The target is SdhE, an FAD assembly factor from Gammaproteobacteria.

Target sequence: MSIRPEPSKLRWRCRRGTKELDTLTERYLDDHYAAASLAEQCAFAQLLELQDPELYKILTREHVPDDALVKSIVEKINQT

Starting nanobody, numbered sequentially along the chain: EVQLVESGGGLVQAGGSLRLSCVASGITVYTNALAWYRQPPGNERDWVATIFRKIIMYADSVKGRFTVSRDNAKNTLYLQMNSLEPEDTATYYCWDDKNKIWGQGTLVTVSS

All structures and binding changes described here are a computer model's predictions, not experimental observations.

Problem: The starting nanobody is the first reference for comparison. Its A33, in CDR1, rests against target L38 and A39. Is A33->L predicted to make the association less stable?

Solution: Yes, much less stable. The model cannot place this candidate reliably, perhaps because leucine needs more room than the target helix leaves here.

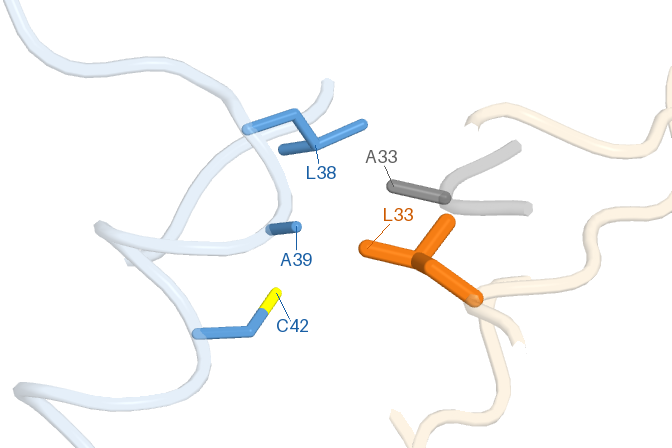
A33->L near target L38, A39 and C42, with the old side chain gray, the new one orange and target residues blue. Throughout, dashed lines are the polar contacts of just the one model drawn; some don't hold up in repeat predictions, and the text doesn't count them.

Problem: Binder I55, in CDR2, touches target C42 and Q46. Explain whether the I55->Y candidate is expected to gain or lose affinity.

Solution: It loses predicted affinity. Tyrosine reaches Q46 but gives up C42, and binder D60 loses its hydrogen bond to target S8. Either loss may contribute.

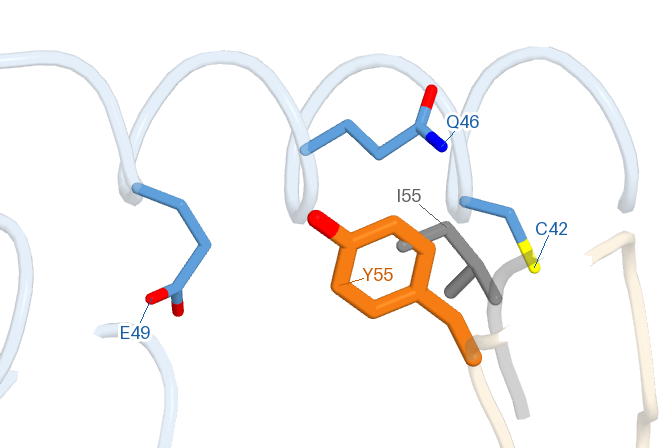
I55->Y with target C42, Q46 and E49.

Problem: Does I55->W, replacing the same isoleucine against target C42 and Q46, improve predicted recognition?

Solution: No; recognition is about the same in the model, and the reference stands. Tryptophan keeps both contacts and adds target A43, while binder D60 trades its hydrogen bond to target S8 for a salt bridge with K9. Bulk alone therefore seems not to explain the tyrosine result.

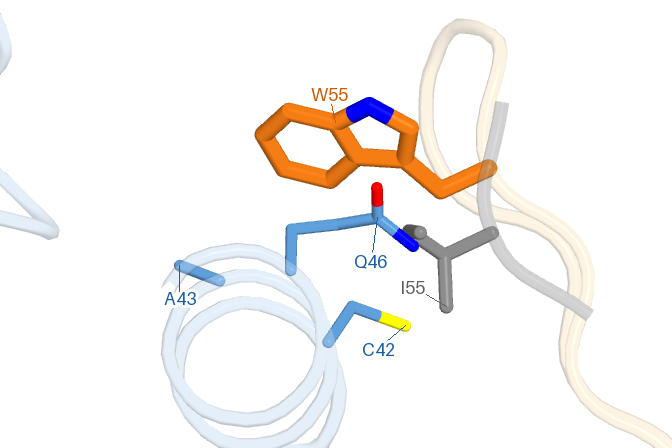
I55->W with target C42, A43 and Q46.

Problem: Binder F52, in CDR2, lies against target A39, C42 and L69. Tell me plainly whether F52->L helps or harms predicted binding.

Solution: It harms it greatly, and no dependable binding arrangement emerges. Leucine is hydrophobic too, but probably cannot cover this patch as a flat ring does.

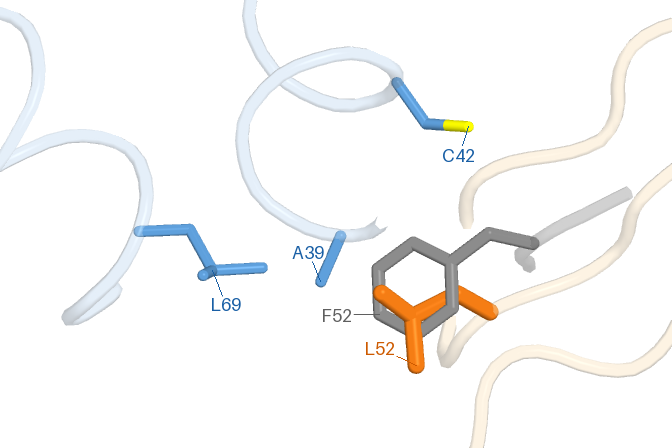
F52->L with target A39, C42 and L69.

Problem: Does F52->D, at that same contact with target A39, C42 and L69, make the modelled association less stable?

Solution: Yes, far less stable, with no trustworthy placement. Aspartate removes the ring and brings a charge to a largely nonpolar patch, both likely to be costly.

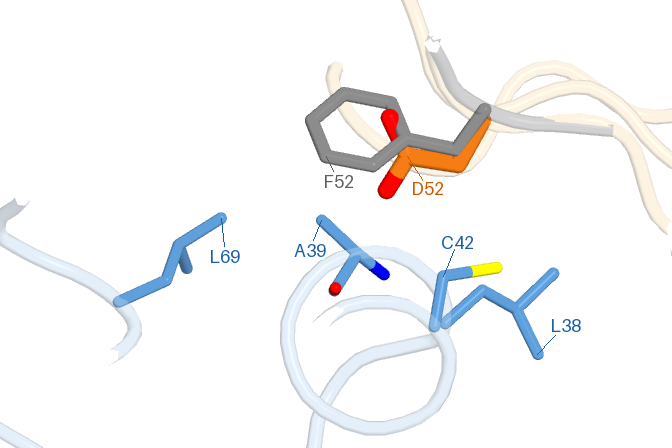
F52->D, laid onto the reference pose, with target L38, A39, C42 and L69.

Problem: Explain whether F52->I, another replacement for the ring touching target A39, C42 and L69, gains or loses predicted affinity.

Solution: It loses a great deal, and the computed position is again uncertain. Together with leucine, isoleucine suggests that shape matters here as well as hydrophobicity.

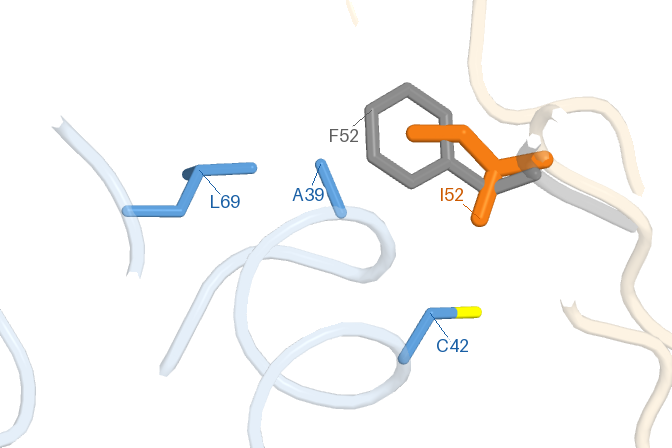
F52->I, laid onto the reference pose, with target A39, C42 and L69.

Problem: Binder A35, in CDR1, only grazes target L38. Does A35->L confer improved recognition in the model?

Solution: Yes, predicted recognition improves, and this candidate becomes the reference. Leucine settles against L38, probably filling space that alanine leaves empty. The binder also shifts: its W47 exchanges target R4 for M1 and S2, and its T50 gains a hydrogen bond to the backbone of target I3. Binder A33 leaves target A39, and binder Y37 leaves target I3. The benefit may come from this rearrangement as well as the local fit.

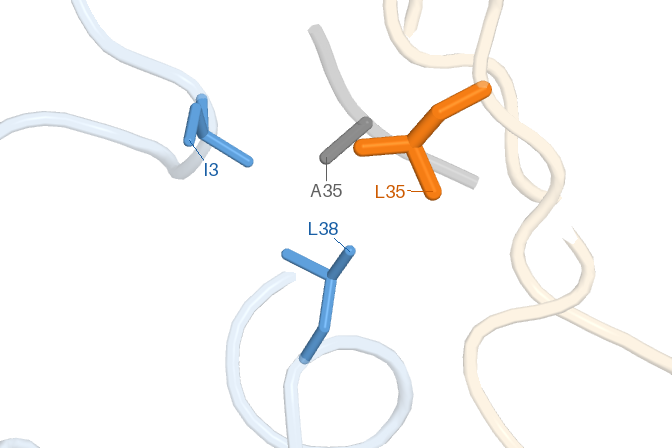
A35->L with target I3 and L38.

Problem: With L35 in place, binder I55 still touches target C42 and Q46. Does I55->Y now help or harm predicted binding?

Solution: It harms it severely, and the model finds no convincing arrangement. The shifted binder may accommodate tyrosine even less well, though there are no reliable contacts to show why.

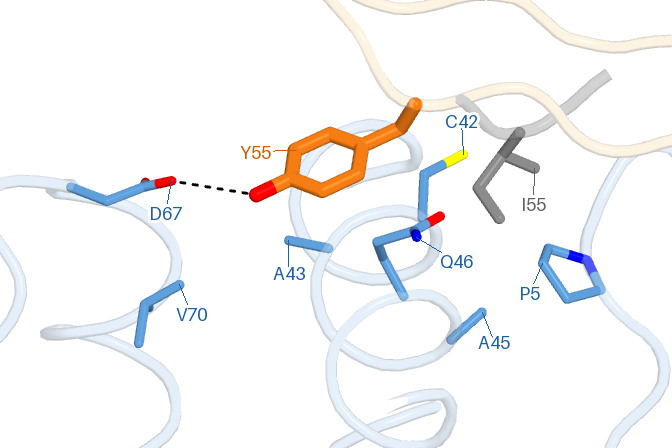
I55->Y with target P5, C42, A43, A45, Q46, D67 and V70.

Problem: Binder I55 touches target C42 and Q46, while Y58, also in CDR2, has no consistent target contact. Is I55->T/Y58->T predicted to make the association less stable?

Solution: No, it becomes more stable, and both replacements join L35 in the reference. T55 keeps C42 but releases Q46, T58 brushes target M1, and binder D60 gains a hydrogen bond to the M1 backbone. Smaller side chains may let the binder sit better against the target's N-terminus, but neither replacement can be credited alone.

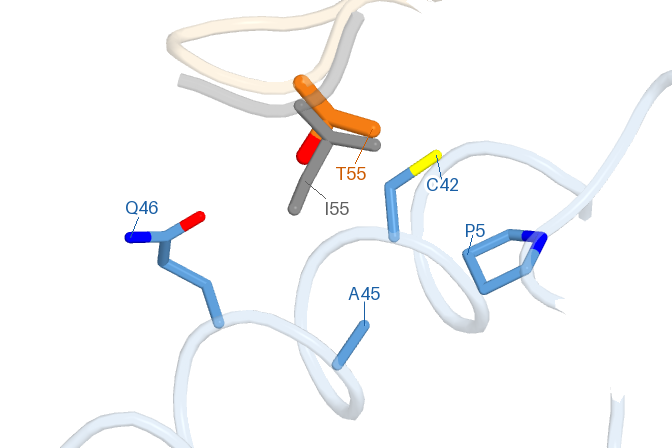
I55->T with target P5, C42, A45 and Q46.

Problem: Binder L35 rests on target L38, and binder T55 on target C42. Explain whether L35->M/T55->I is expected to gain or lose affinity.

Solution: The predicted loss is large. Yet methionine keeps L38 and adds target I3, and isoleucine keeps C42 and regains Q46. These contacts do not explain the result, and the blame cannot be divided between the replacements.

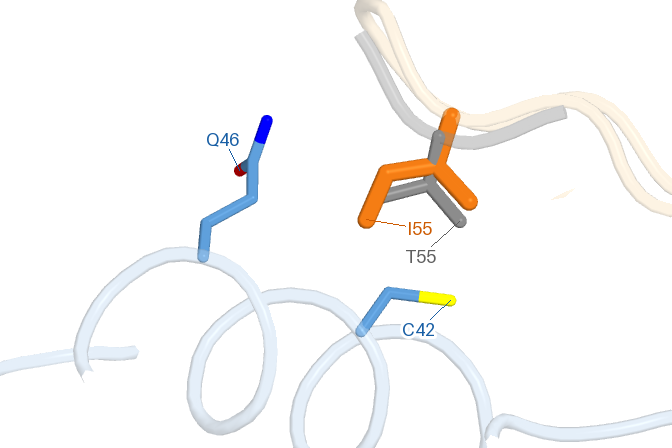
T55->I with target C42 and Q46.

Problem: Binder D97, in CDR3, lies against target L38. Does D97->E improve predicted recognition?

Solution: No, it worsens sharply in the model, although glutamate keeps that contact and adds a hydrogen bond to the L38 backbone. The longer side chain may be strained or crowded, but the contacts show no cause.

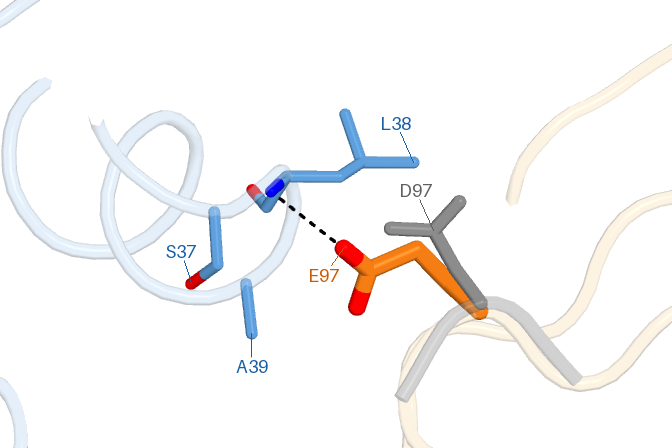
D97->E with target S37, L38 and A39.

Problem: Binder R53, in CDR2, forms a salt bridge with target D67. In plain terms, is R53->K expected to help or harm binding?

Solution: It harms predicted binding, even though lysine keeps the salt bridge. Arginine's broad guanidinium group may engage the carboxylate better than a single amino group does.

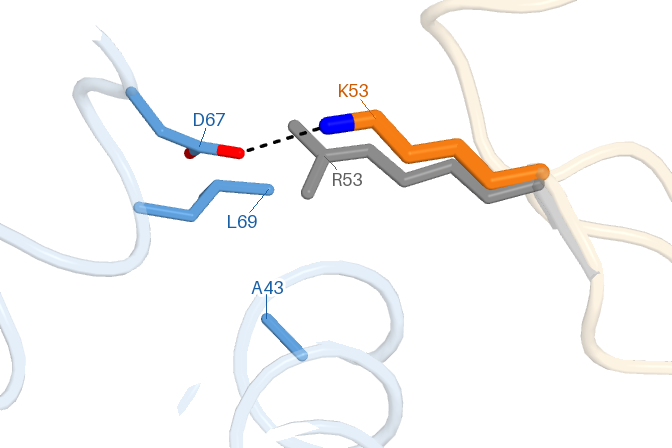
R53->K with target A43, D67 and L69.

Problem: Binder F52 still covers target A39, C42 and L69. Does F52->H make the modelled association less stable?

Solution: Yes, it becomes less stable. The binder adopts a different pose, with histidine only skimming target D67, A68 and L69. This ring is probably too small and polar to hold the original patch.

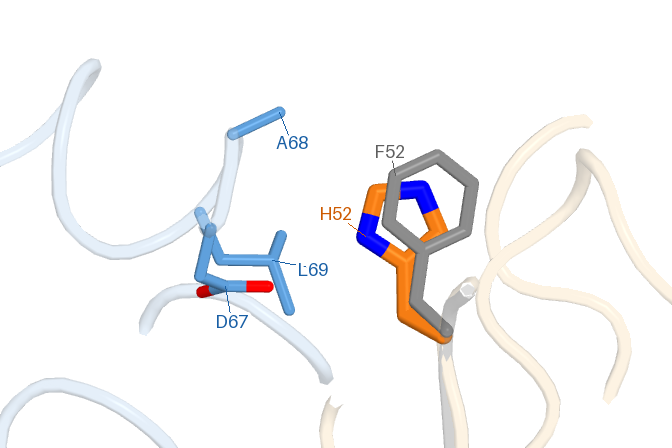
F52->H, with the old binder laid onto the new pose, near target D67, A68 and L69.

Problem: In the current reference, binder M57 in CDR2 contacts target I3, R4 and P5. Explain whether M57->L gains or loses predicted affinity.

Solution: It gains predicted affinity, and L57 is carried into the reference. Leucine keeps R4 and P5 while letting go of I3. Its compact, less flexible side chain may fit this loop better despite touching less of it.

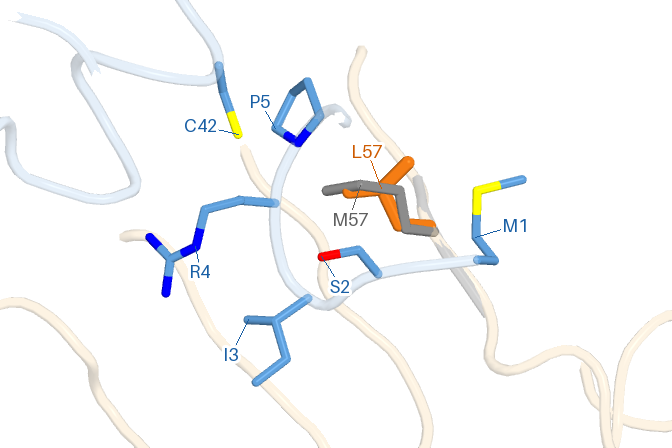
M57->L with target M1, S2, I3, R4, P5 and C42.

Problem: With L57 present, binder F52 still meets target A39, C42 and L69. Does F52->L improve predicted recognition in this setting?

Solution: No, it is far poorer, and once more the binder cannot be placed with confidence. The gains elsewhere apparently do not make up for losing the ring.

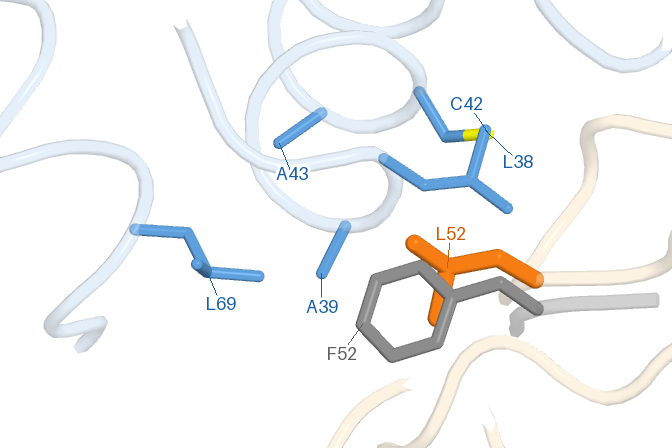
F52->L with target L38, A39, C42, A43 and L69.

Problem: Binder L57 sits against target R4 and P5. Tell me plainly whether L57->F helps or harms predicted binding.

Solution: It harms it greatly. Phenylalanine touches the same residues, so the contacts leave the loss unexplained. A rigid ring may be too bulky for a site that accepts methionine and prefers leucine.

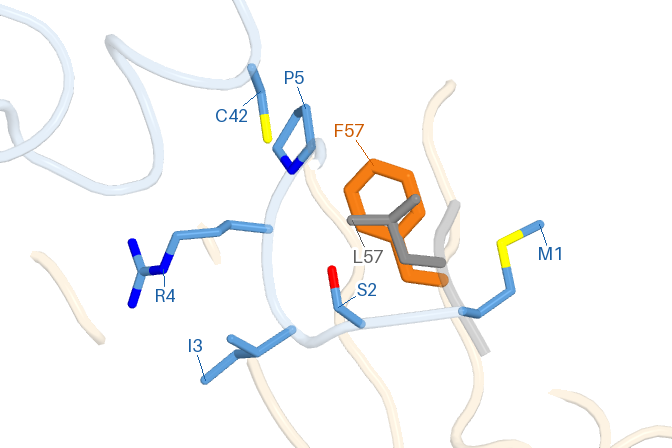
L57->F with target M1, S2, I3, R4, P5 and C42.

The best design overall carries A35->L/I55->T/M57->L/Y58->T. It is predicted to bind far better than the starting nanobody, with moderate confidence in the modelled interface.

Final sequence: EVQLVESGGGLVQAGGSLRLSCVASGITVYTNALLWYRQPPGNERDWVATIFRKTILTADSVKGRFTVSRDNAKNTLYLQMNSLEPEDTATYYCWDDKNKIWGQGTLVTVSS

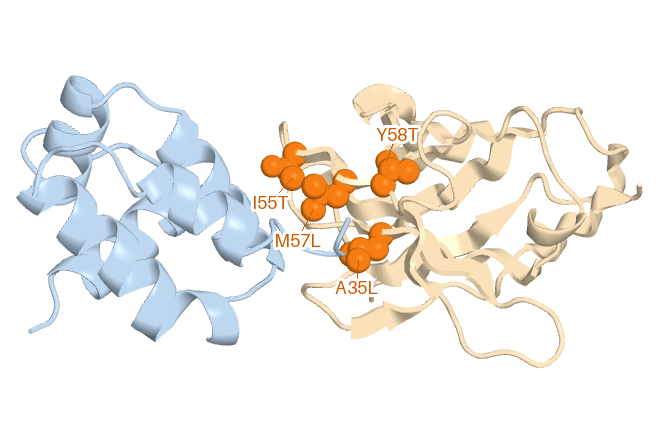
The whole final complex, with the target pale blue, the binder pale orange and side chains that differ from the start as orange spheres.

On the target's helical surface, the predictions favor phenylalanine at binder position 52, covering target A39, C42 and L69. Around target L38, they favor a small alanine at binder 33, leucine at 35 and the short aspartate at 97. Arginine at binder 53 is the preferred partner for target D67. Threonine at binder 55, against target C42, is favored together with threonine at 58, though only as a pair.

At the target's N-terminal loop, the predictions favor leucine at binder 57, against R4 and P5. Binder W47 lies along target M1 to I3, while binder T50 and D60 form hydrogen bonds to the backbones of target I3 and M1, respectively. These three binder residues are never varied, so their ideal side chains remain unknown.

The predictions argue against replacing binder F52 with an aliphatic, acidic or more polar ring residue. They also disfavor leucine at 33, lysine at 53, tyrosine at 55, phenylalanine at 57, glutamate at 97, and methionine at 35 combined with isoleucine at 55. On this target, a well-fitting side chain appears to matter more than an extra contact.